# Mutating a nanobody against a bacterial LSM domain-containing protein

A phenylalanine on a strand, followed directly by an aspartate in a loop, marked the binding site on this bacterial LSM domain-containing protein. The binder was a 117-residue nanobody. All structures and binding effects described here were computed, and none was measured.

Target sequence: MPSSQEIAAMIPRLGRGARINLKLVDGGEVLGTLYGLFDDQVFFEEEEIGPIDLDRIEDLLVRVHSEQPGDPAA

Starting nanobody: QVQLQESGGGLVQPGGSLRLSCAASGSTSRIKTEGWYRQAPGKQRELVAAIASSGSTLYADSVKGRFTISRDNAKNTVYLQMNSLKPEDTAVYYCTAVLRGSSPYYWGQGTQVTVSS

Backbone model:
């Protein structure tokens, strides 16, 4: 599983508008449209989705079809 | 629990200035990020500016260079200084806060800003 630093590095590479799924350390999941990273919180375009602290994120998955590379740190 | 109360809205001529205030009460020590959104008639609510507990700031492109967000930690109050106001800035401005640990947005009731000659 990626570290918080690795997840933080992915955000600028994905860019605003990317569809992402966050897997949380408590077992929850958040699906939304990426706005960006601000002060260790991931913000979403959907205002009904509250921002998520980096240290609460276990994994970040890009919602893409199988043809798109989703592994910016590979 | 956090309660937010905005003040400082009003009517101003183009090119004028206003200073909005947002006083926070309740569990204010848990606040991670505070900010301002605005909603003009018939439009979606949009982020205007944000300030983190670290002091880092974020501005929408439409307000950069004209608006300044700041915080007085002793008063638990966030300010939005709005200079060089344009008719396009006319909106209801909402104060927001987000707590540590993936909280929902907390919202104030809004304050009207009208820029008109």
């Amino acid at each position: 599983m990626p570290s918080s630093q690795e997840i933080a590095a992915m955000i600028p590479r994905l860019g605003r508008g990317a569809r992402i799924n966050l897997k949380l350390v408590d077992g929850g999941e958040v699906l939304g449209t990426l706005y960006g990273l601000f002060d260790d919180q991931v913000f979403f375009e959907e205002e009904e989705i509250g921002p998520i602290d980096l240290d609460r994120i276990e994994d970040l998955l890009v919602r893409v079809h199988s043809e798109q590379p989703g592994d910016p740190a590979a | 629990q956090v309660q937010l109360q905005e003040s400082g809205g009003g009517l101003v001529q183009p090119g004028g200035s206003l200073r909005l205030s947002c006083a926070a009460s309740g569990s204010t020590s848990r606040i991670k990020t505070e900010g301002w959104y605005r909603q003009a008639p018939g439009k979606q609510r949009e982020l205007v500016a944000a300030i983190a507990s670290s002091g880092s700031t974020l501005y929408a492109d439409s307000v950069k260079g004209r608006f300044t967000i700041s915080r007085d930690n002793a008063k638990n109050t966030v300010y939005l200084q709005m200079n060089s106001l344009k008719p396009e800035d006319t909106a209801v401005y909402y104060c927001t806060a987000v707590l540590r640990g993936s909280s929902p947005y907390y919202w104030g009731q809004g304050t009207q800003v009208t820029v008109s000659s």

Numbering runs sequentially along each chain, without an antibody scheme. At the start, the binder's CDR2 gathered around target Phe38, CDR1 met target Asp39 and Gln41, and CDR3 lay along the target loop containing Pro51. Every mutation was made in the binder and compared with the parent, the best design up to that point.

## Trial 1: lysine 32 to arginine

Predicted affinity improved after lysine 32 to arginine. In CDR1, the lysine had formed a salt bridge with target Asp39, hydrogen-bonded to its backbone and packed against Gln41. Arginine kept the backbone bond and the packing but made its salt bridge with target Asp53, while binder Gly101 lost its bond to that aspartate. The longer reach and broad guanidinium group probably suited this acidic patch. The variant became the parent.

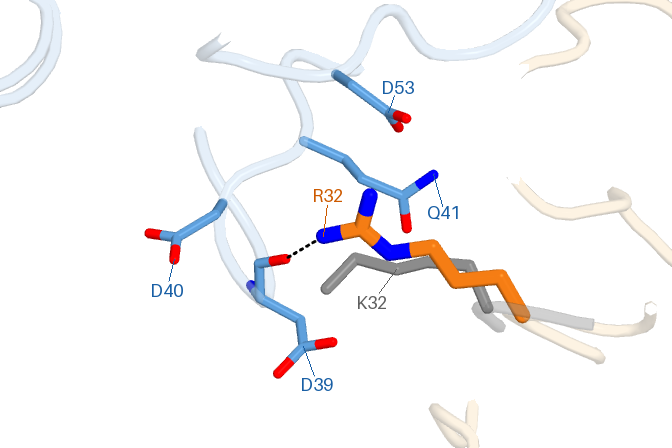
Lysine 32 to arginine, with the old side chain in gray, the new one in orange and target Asp39, Asp40, Gln41 and Asp53 in blue. These views use one predicted model apiece and draw its polar contacts as dashes; the text goes by what most predictions agree on, which may be fewer bonds.

## Trial 2: proline 104 to alanine

Changing proline 104 to alanine strengthened predicted binding. Neither residue at this CDR3 position touched the target consistently, although binder Ser56 gained a hydrogen bond to target Asp39. Removing the proline ring may have let the loop settle differently, but the contacts gave no direct explanation. Ala104 was carried forward.

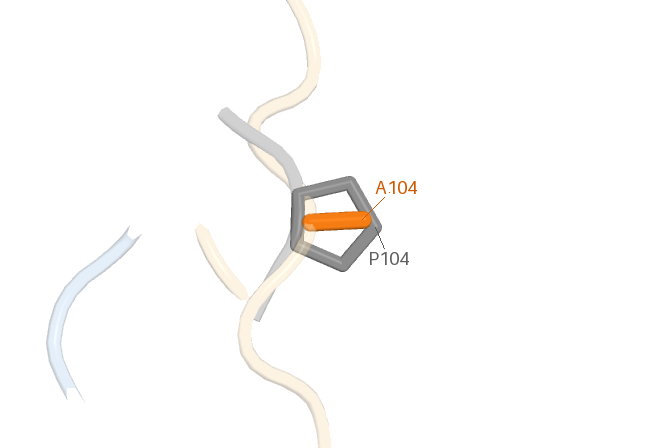
Proline 104 to alanine, with no target residue near enough to be drawn.

## Trial 3: arginine 32 to leucine, tyrosine 105 to methionine

This pair of mutations probably made a far worse binder. In the parent, Arg32 formed salt bridges with both target Asp39 and Asp53, and Tyr105 in CDR3 rested on target Ile49, Gly50 and Pro51. The variant could not be placed reliably on the target. Losing the charge or the aromatic ring could each have contributed, and both mutations were dropped.

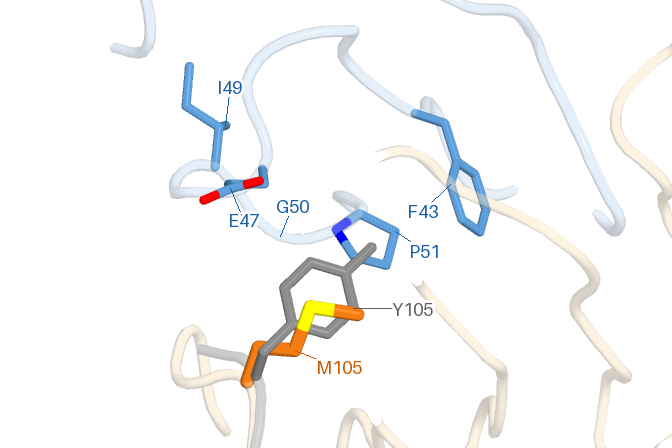
Tyrosine 105 to methionine, with the variant laid onto the parent's pose beside target Phe43, Glu47, Ile49, Gly50 and Pro51.

## Trial 4: leucine 58 to isoleucine

Predicted affinity went down for the leucine 58 to isoleucine variant. Both side chains packed against target Phe38 from CDR2, so the contacts did not explain the loss. Branching closer to the backbone may have fitted the ring less comfortably. The parent kept Leu58.

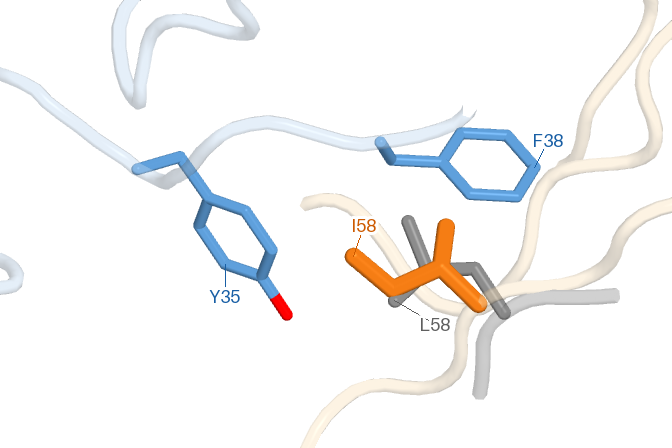
Leucine 58 to isoleucine beside target Tyr35 and Phe38.

## Trial 5: arginine 32 to tyrosine

Arginine 32 to tyrosine left the binder much less potent in the prediction, and no dependable binding geometry emerged. Tyrosine can donate a hydrogen bond, but its rigid, neutral side chain could not supply the salt bridges to target Asp39 and Asp53. The mutation was discarded.

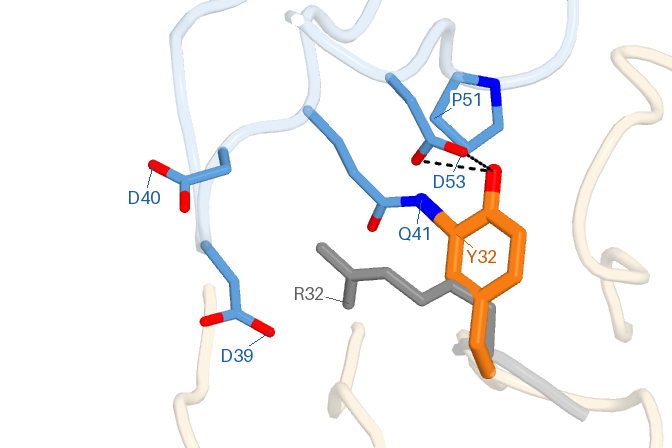
Arginine 32 to tyrosine near target Asp39, Gln41, Pro51 and Asp53.

## Trial 6: arginine 32 to lysine

Returning arginine 32 to lysine was likely a major setback. The modelled complex became too uncertain to assign contacts, although the starting design had engaged the target with this same lysine, alongside Pro104. The size of the loss was therefore unexplained. Positive charge alone seemed insufficient in this parent, perhaps because arginine was better able to span target Asp39 and Asp53. Arg32 stayed.

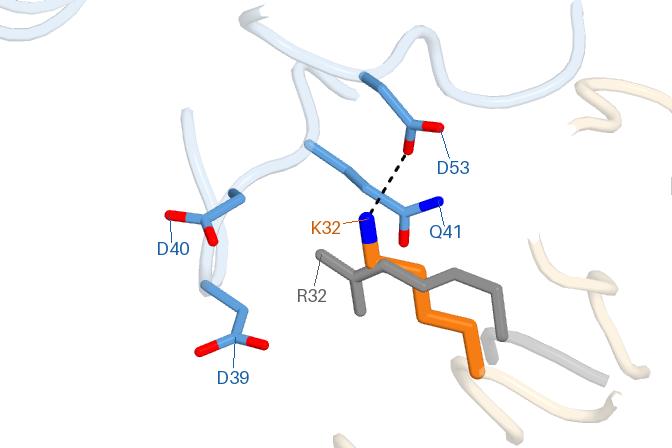
Arginine 32 to lysine among target Asp39, Asp40, Gln41 and Asp53.

## Trial 7: alanine 50 to phenylalanine, serine 102 to aspartate

Predicted affinity was essentially unchanged after these mutations. Binder Ala50 had only grazed target Phe38, whereas phenylalanine packed against Phe38 and Phe43. In CDR3, Ser102 had brushed target Pro51 and Arg56, and aspartate found no lasting partner. Binder Ser103 gained a hydrogen bond to target Arg56, while binder Ser56 lost its bond to Asp39. Gains and losses may have cancelled, and the parent was retained.

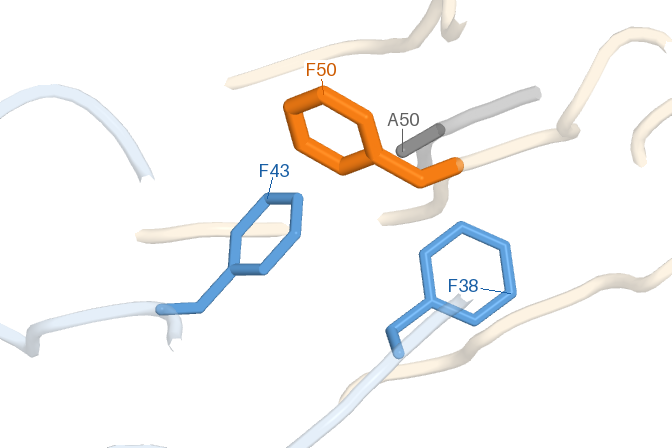
Alanine 50 to phenylalanine beside target Phe38 and Phe43.

## Trial 8: leucine 58 to methionine, tyrosine 105 to tryptophan

Together, these mutations strengthened predicted binding. Leu58 had reached only target Phe38, but the longer, flexible methionine also touched Tyr35 and Phe43. Tryptophan kept the tyrosine's packing on target Gly50 and Pro51 and exchanged Ile49 for Phe43. Binder Ala50 also settled against Phe38. Fuller coverage of the target's aromatic patch was a plausible cause, though neither mutation could be credited alone. Both entered the parent.

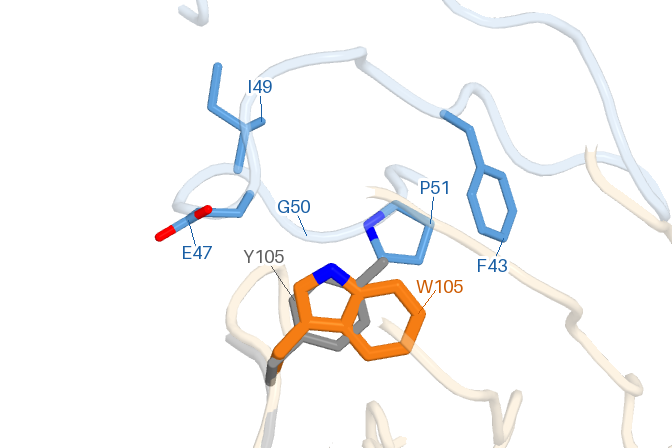
Tyrosine 105 to tryptophan beside target Phe43, Glu47, Ile49, Gly50 and Pro51.

## Trial 9: valine 98 to threonine

Valine 98 to threonine probably gave a worse binder. Both residues packed on target Pro51 from CDR3, but Arg45 in the binder's framework lost a backbone hydrogen bond with target Glu47. Threonine keeps valine's branched shape while swapping a methyl for a hydroxyl, which may have cost nonpolar contact without easing the fit. It was not kept.

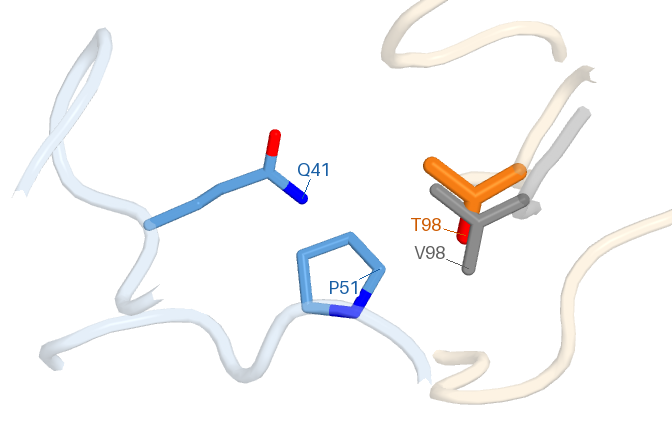
Valine 98 to threonine near target Gln41 and Pro51.

## Trial 10: serine 54 to arginine, tyrosine 59 to isoleucine, serine 103 to glycine

Predicted affinity fell sharply for this variant. Arg54 replaced the serine's hydrogen bond to target Asp39 with salt bridges to Asp39 and Asp40. Ile59 lost the tyrosine's faint contact with target Tyr35. Gly103 gave up a backbone-to-backbone hydrogen bond with target Gly50 and only skimmed Arg56.

Elsewhere, binder Trp105 shifted from target Phe43 to Glu47, and binder Ser56 lost its bond to Asp39. The new salt bridges apparently did not offset the disruption, although no single mutation could be blamed. The parent stood.

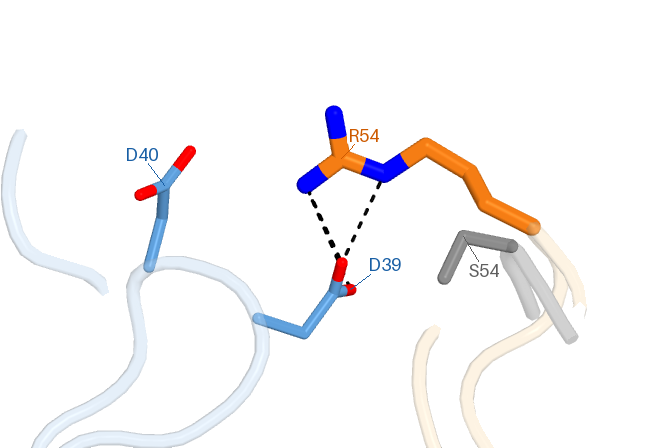
Serine 54 to arginine beside target Asp39 and Asp40.

## Trial 11: serine 56 to glutamate

Serine 56 to glutamate made the binder far less potent in the prediction. The CDR2 serine had packed on target Phe38 and hydrogen-bonded to Asp39. Glutamate kept the packing but put a negative charge next to that aspartate, and binder Ser54 also lost its bond to Asp39. Repulsion probably outweighed a salt bridge gained between binder Arg45 and target Glu47. The mutation was dropped.

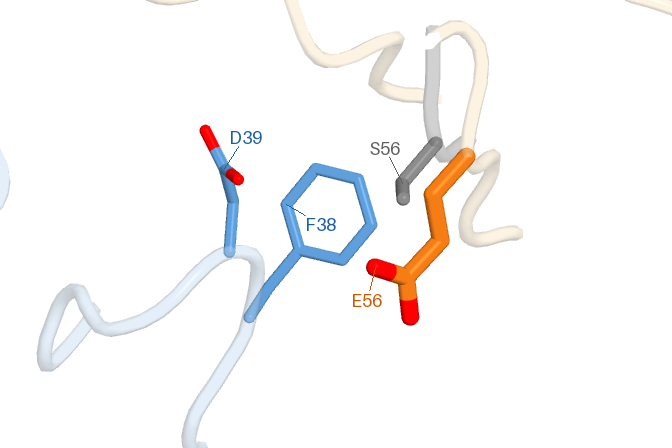
Serine 56 to glutamate beside target Phe38 and Asp39.

## Trial 12: threonine 57 to tyrosine

Threonine 57 to tyrosine was likely a wash. Both CDR2 residues made only glancing contact with target Phe38, so the added ring appeared to find nothing useful to cover. Binder Tyr37 lost contact with target Glu47, and binder Met58 with Phe43, at little apparent cost. Thr57 remained.

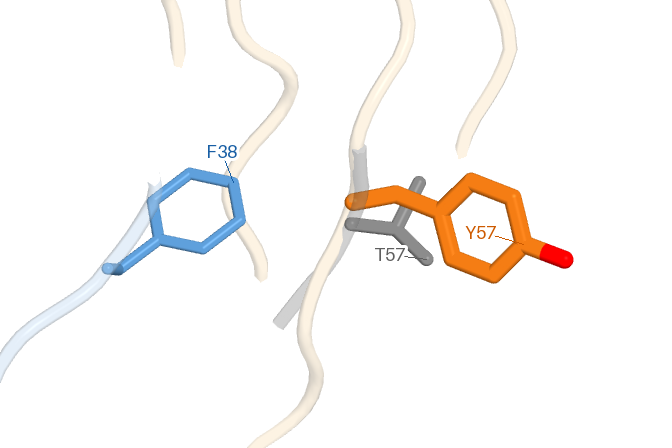
Threonine 57 to tyrosine near target Phe38.

## Trial 13: serine 56 to isoleucine

Predicted affinity was reduced after serine 56 to isoleucine. The new side chain pressed against target Asp39 but lost both the hydrogen bond to it and the packing on Phe38. A bulky, branched hydrocarbon seemed ill suited to the space beside a carboxylate, and it was not carried forward.

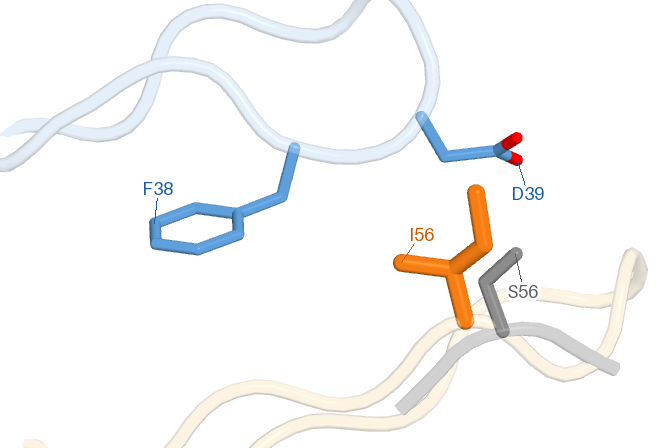
Serine 56 to isoleucine beside target Phe38 and Asp39.

## Trial 14: arginine 32 to glutamine, isoleucine 51 to tryptophan, serine 103 to methionine

These mutations greatly weakened predicted binding and left no trustworthy model of the complex. Glutamine removed the charge that had paired with target Asp39 and Asp53. Tryptophan added bulk where binder Ile51 had scarcely met target Phe38, and methionine replaced a serine whose backbone had bonded to target Gly50. Earlier trials made the loss of Arg32 a likely contributor, but it was not isolated here. The parent was kept.

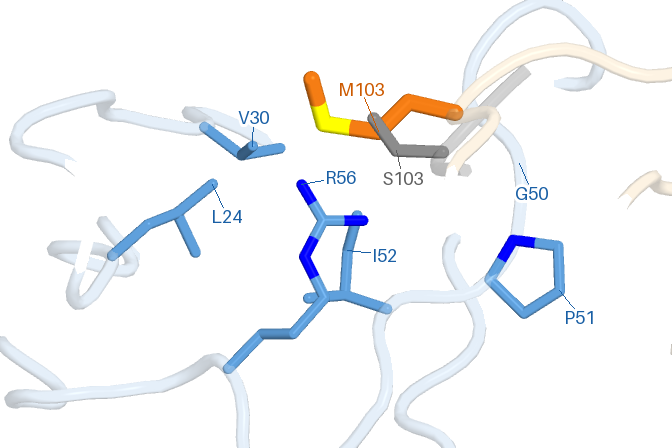
Serine 103 to methionine near target Leu24, Val30, Gly50, Pro51, Ile52 and Arg56.

## Trial 15: serine 56 to alanine, valine 98 to serine, serine 102 to glycine

This combination probably made a better binder. Ala56 gave up the hydrogen bond to target Asp39 but packed against both Phe38 and Asp39. Ser98 stayed on target Pro51, and Gly102 preserved a backbone hydrogen bond to target Arg56. Binder Ser103 gained a hydrogen bond to that arginine, and binder Arg45 traded its backbone bond with target Glu47 for a salt bridge, while binder Tyr37 left Glu47.

Each side chain had become smaller, which may have allowed the loops to sit closer. The individual effects were not separated, and all three mutations entered the parent.

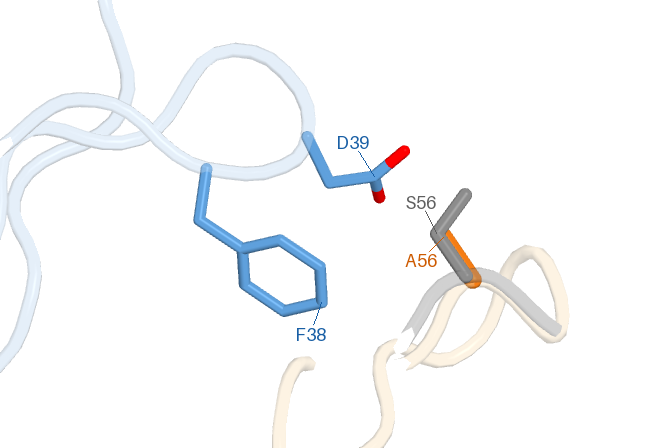
Serine 56 to alanine beside target Phe38 and Asp39.

## Trial 16: alanine 56 to serine, methionine 58 to leucine, tryptophan 105 to tyrosine

Predicted affinity went down with these reversions. Ser56 recovered its hydrogen bond to target Asp39, but Leu58 no longer reached target Tyr35, and Tyr105 exchanged target Phe43 for Ile49. The restored bond apparently did not repay the thinner coverage of the aromatic patch. None was kept.

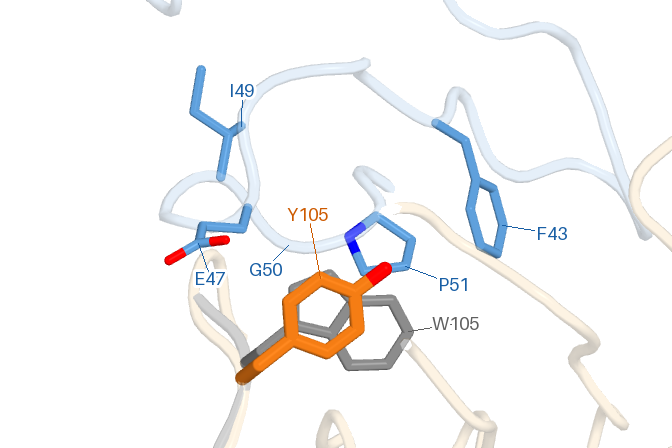
Tryptophan 105 to tyrosine beside target Phe43, Glu47, Ile49, Gly50 and Pro51.

## Trial 17: serine 98 to aspartate

Serine 98 to aspartate rendered the binder much less potent in the prediction. Aspartate still touched target Pro51, but binder Ser103 lost its hydrogen bond to target Arg56. An unpaired carboxylate against a proline ring, on an already acidic surface, was probably costly. Ser98 stayed.

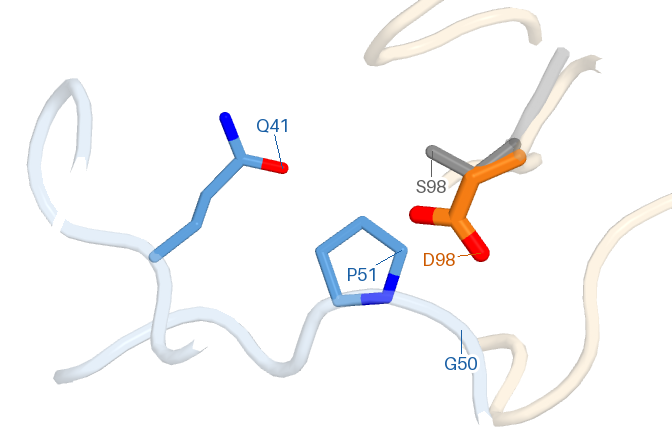
Serine 98 to aspartate near target Gln41, Gly50 and Pro51.

## Trial 18: alanine 56 to serine, tryptophan 105 to tyrosine

This pair was likely a setback. Ser56 again hydrogen-bonded to target Asp39, though it no longer packed against it, and Tyr105 again met target Ile49 in place of Phe43. Because binder Met58 was retained, the loss seen in trial 16 did not require leucine at that position. The separate contributions of Ala56 and Trp105 remained unresolved, and the parent kept both.

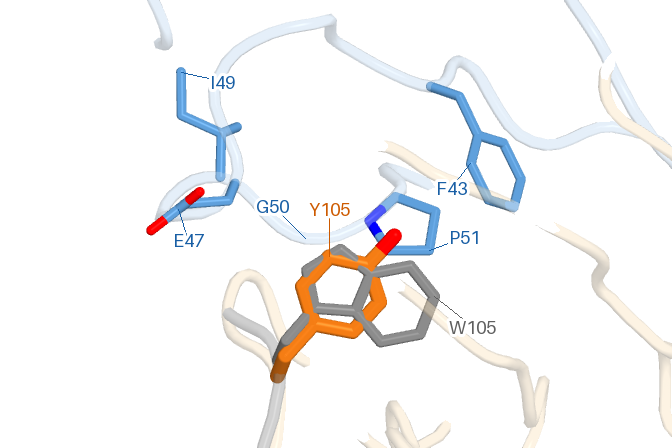
Tryptophan 105 to tyrosine near target Phe43, Glu47, Ile49, Gly50 and Pro51.

## The final design

The best design came from trial 15. It was predicted to bind far better than the starting nanobody, with a confidently modelled interface, and carried Arg32, Ala56, Met58, Ser98, Gly102, Ala104 and Trp105.

Final nanobody: QVQLQESGGGLVQPGGSLRLSCAASGSTSRIRTEGWYRQAPGKQRELVAAIASSGATMYADSVKGRFTISRDNAKNTVYLQMNSLKPEDTAVYYCTASLRGGSAWYWGQGTQVTVSS

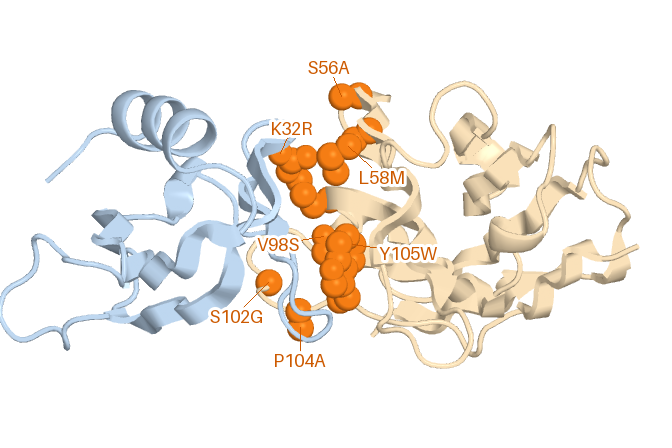
The final complex, with the target in pale blue, the binder in pale orange and side chains that differ from the start as orange spheres.

## What this target wants from a binder

The predictions most clearly favored arginine at binder position 32, spanning target Asp39 and Asp53 and lying against Gln41. Every variant that replaced it fared far worse, even with lysine.

They also favored broad nonpolar coverage of target Tyr35, Phe38 and Phe43, shared among binder Leu47, Ala50, Ala52, Met58 and Trp105, with the tryptophan extending over target Gly50 and Pro51. Small, uncharged residues suited binder positions 56, 98 and 102, and alanine was preferred to proline at 104. Support for the residues at 56, 58, 98, 102 and 105 came largely from combined mutations. Polar contacts completed the modelled interface, linking binder Thr33 to target Gln41, Ser54 to Asp39, Arg45 to Glu47, and Gly102 and Ser103 to Arg56.

The predictions argued against negative charge at binder positions 56 and 98, isoleucine at 56 or 58, and threonine at 98. Extra salt bridges or aromatic rings did not by themselves ensure better predicted binding.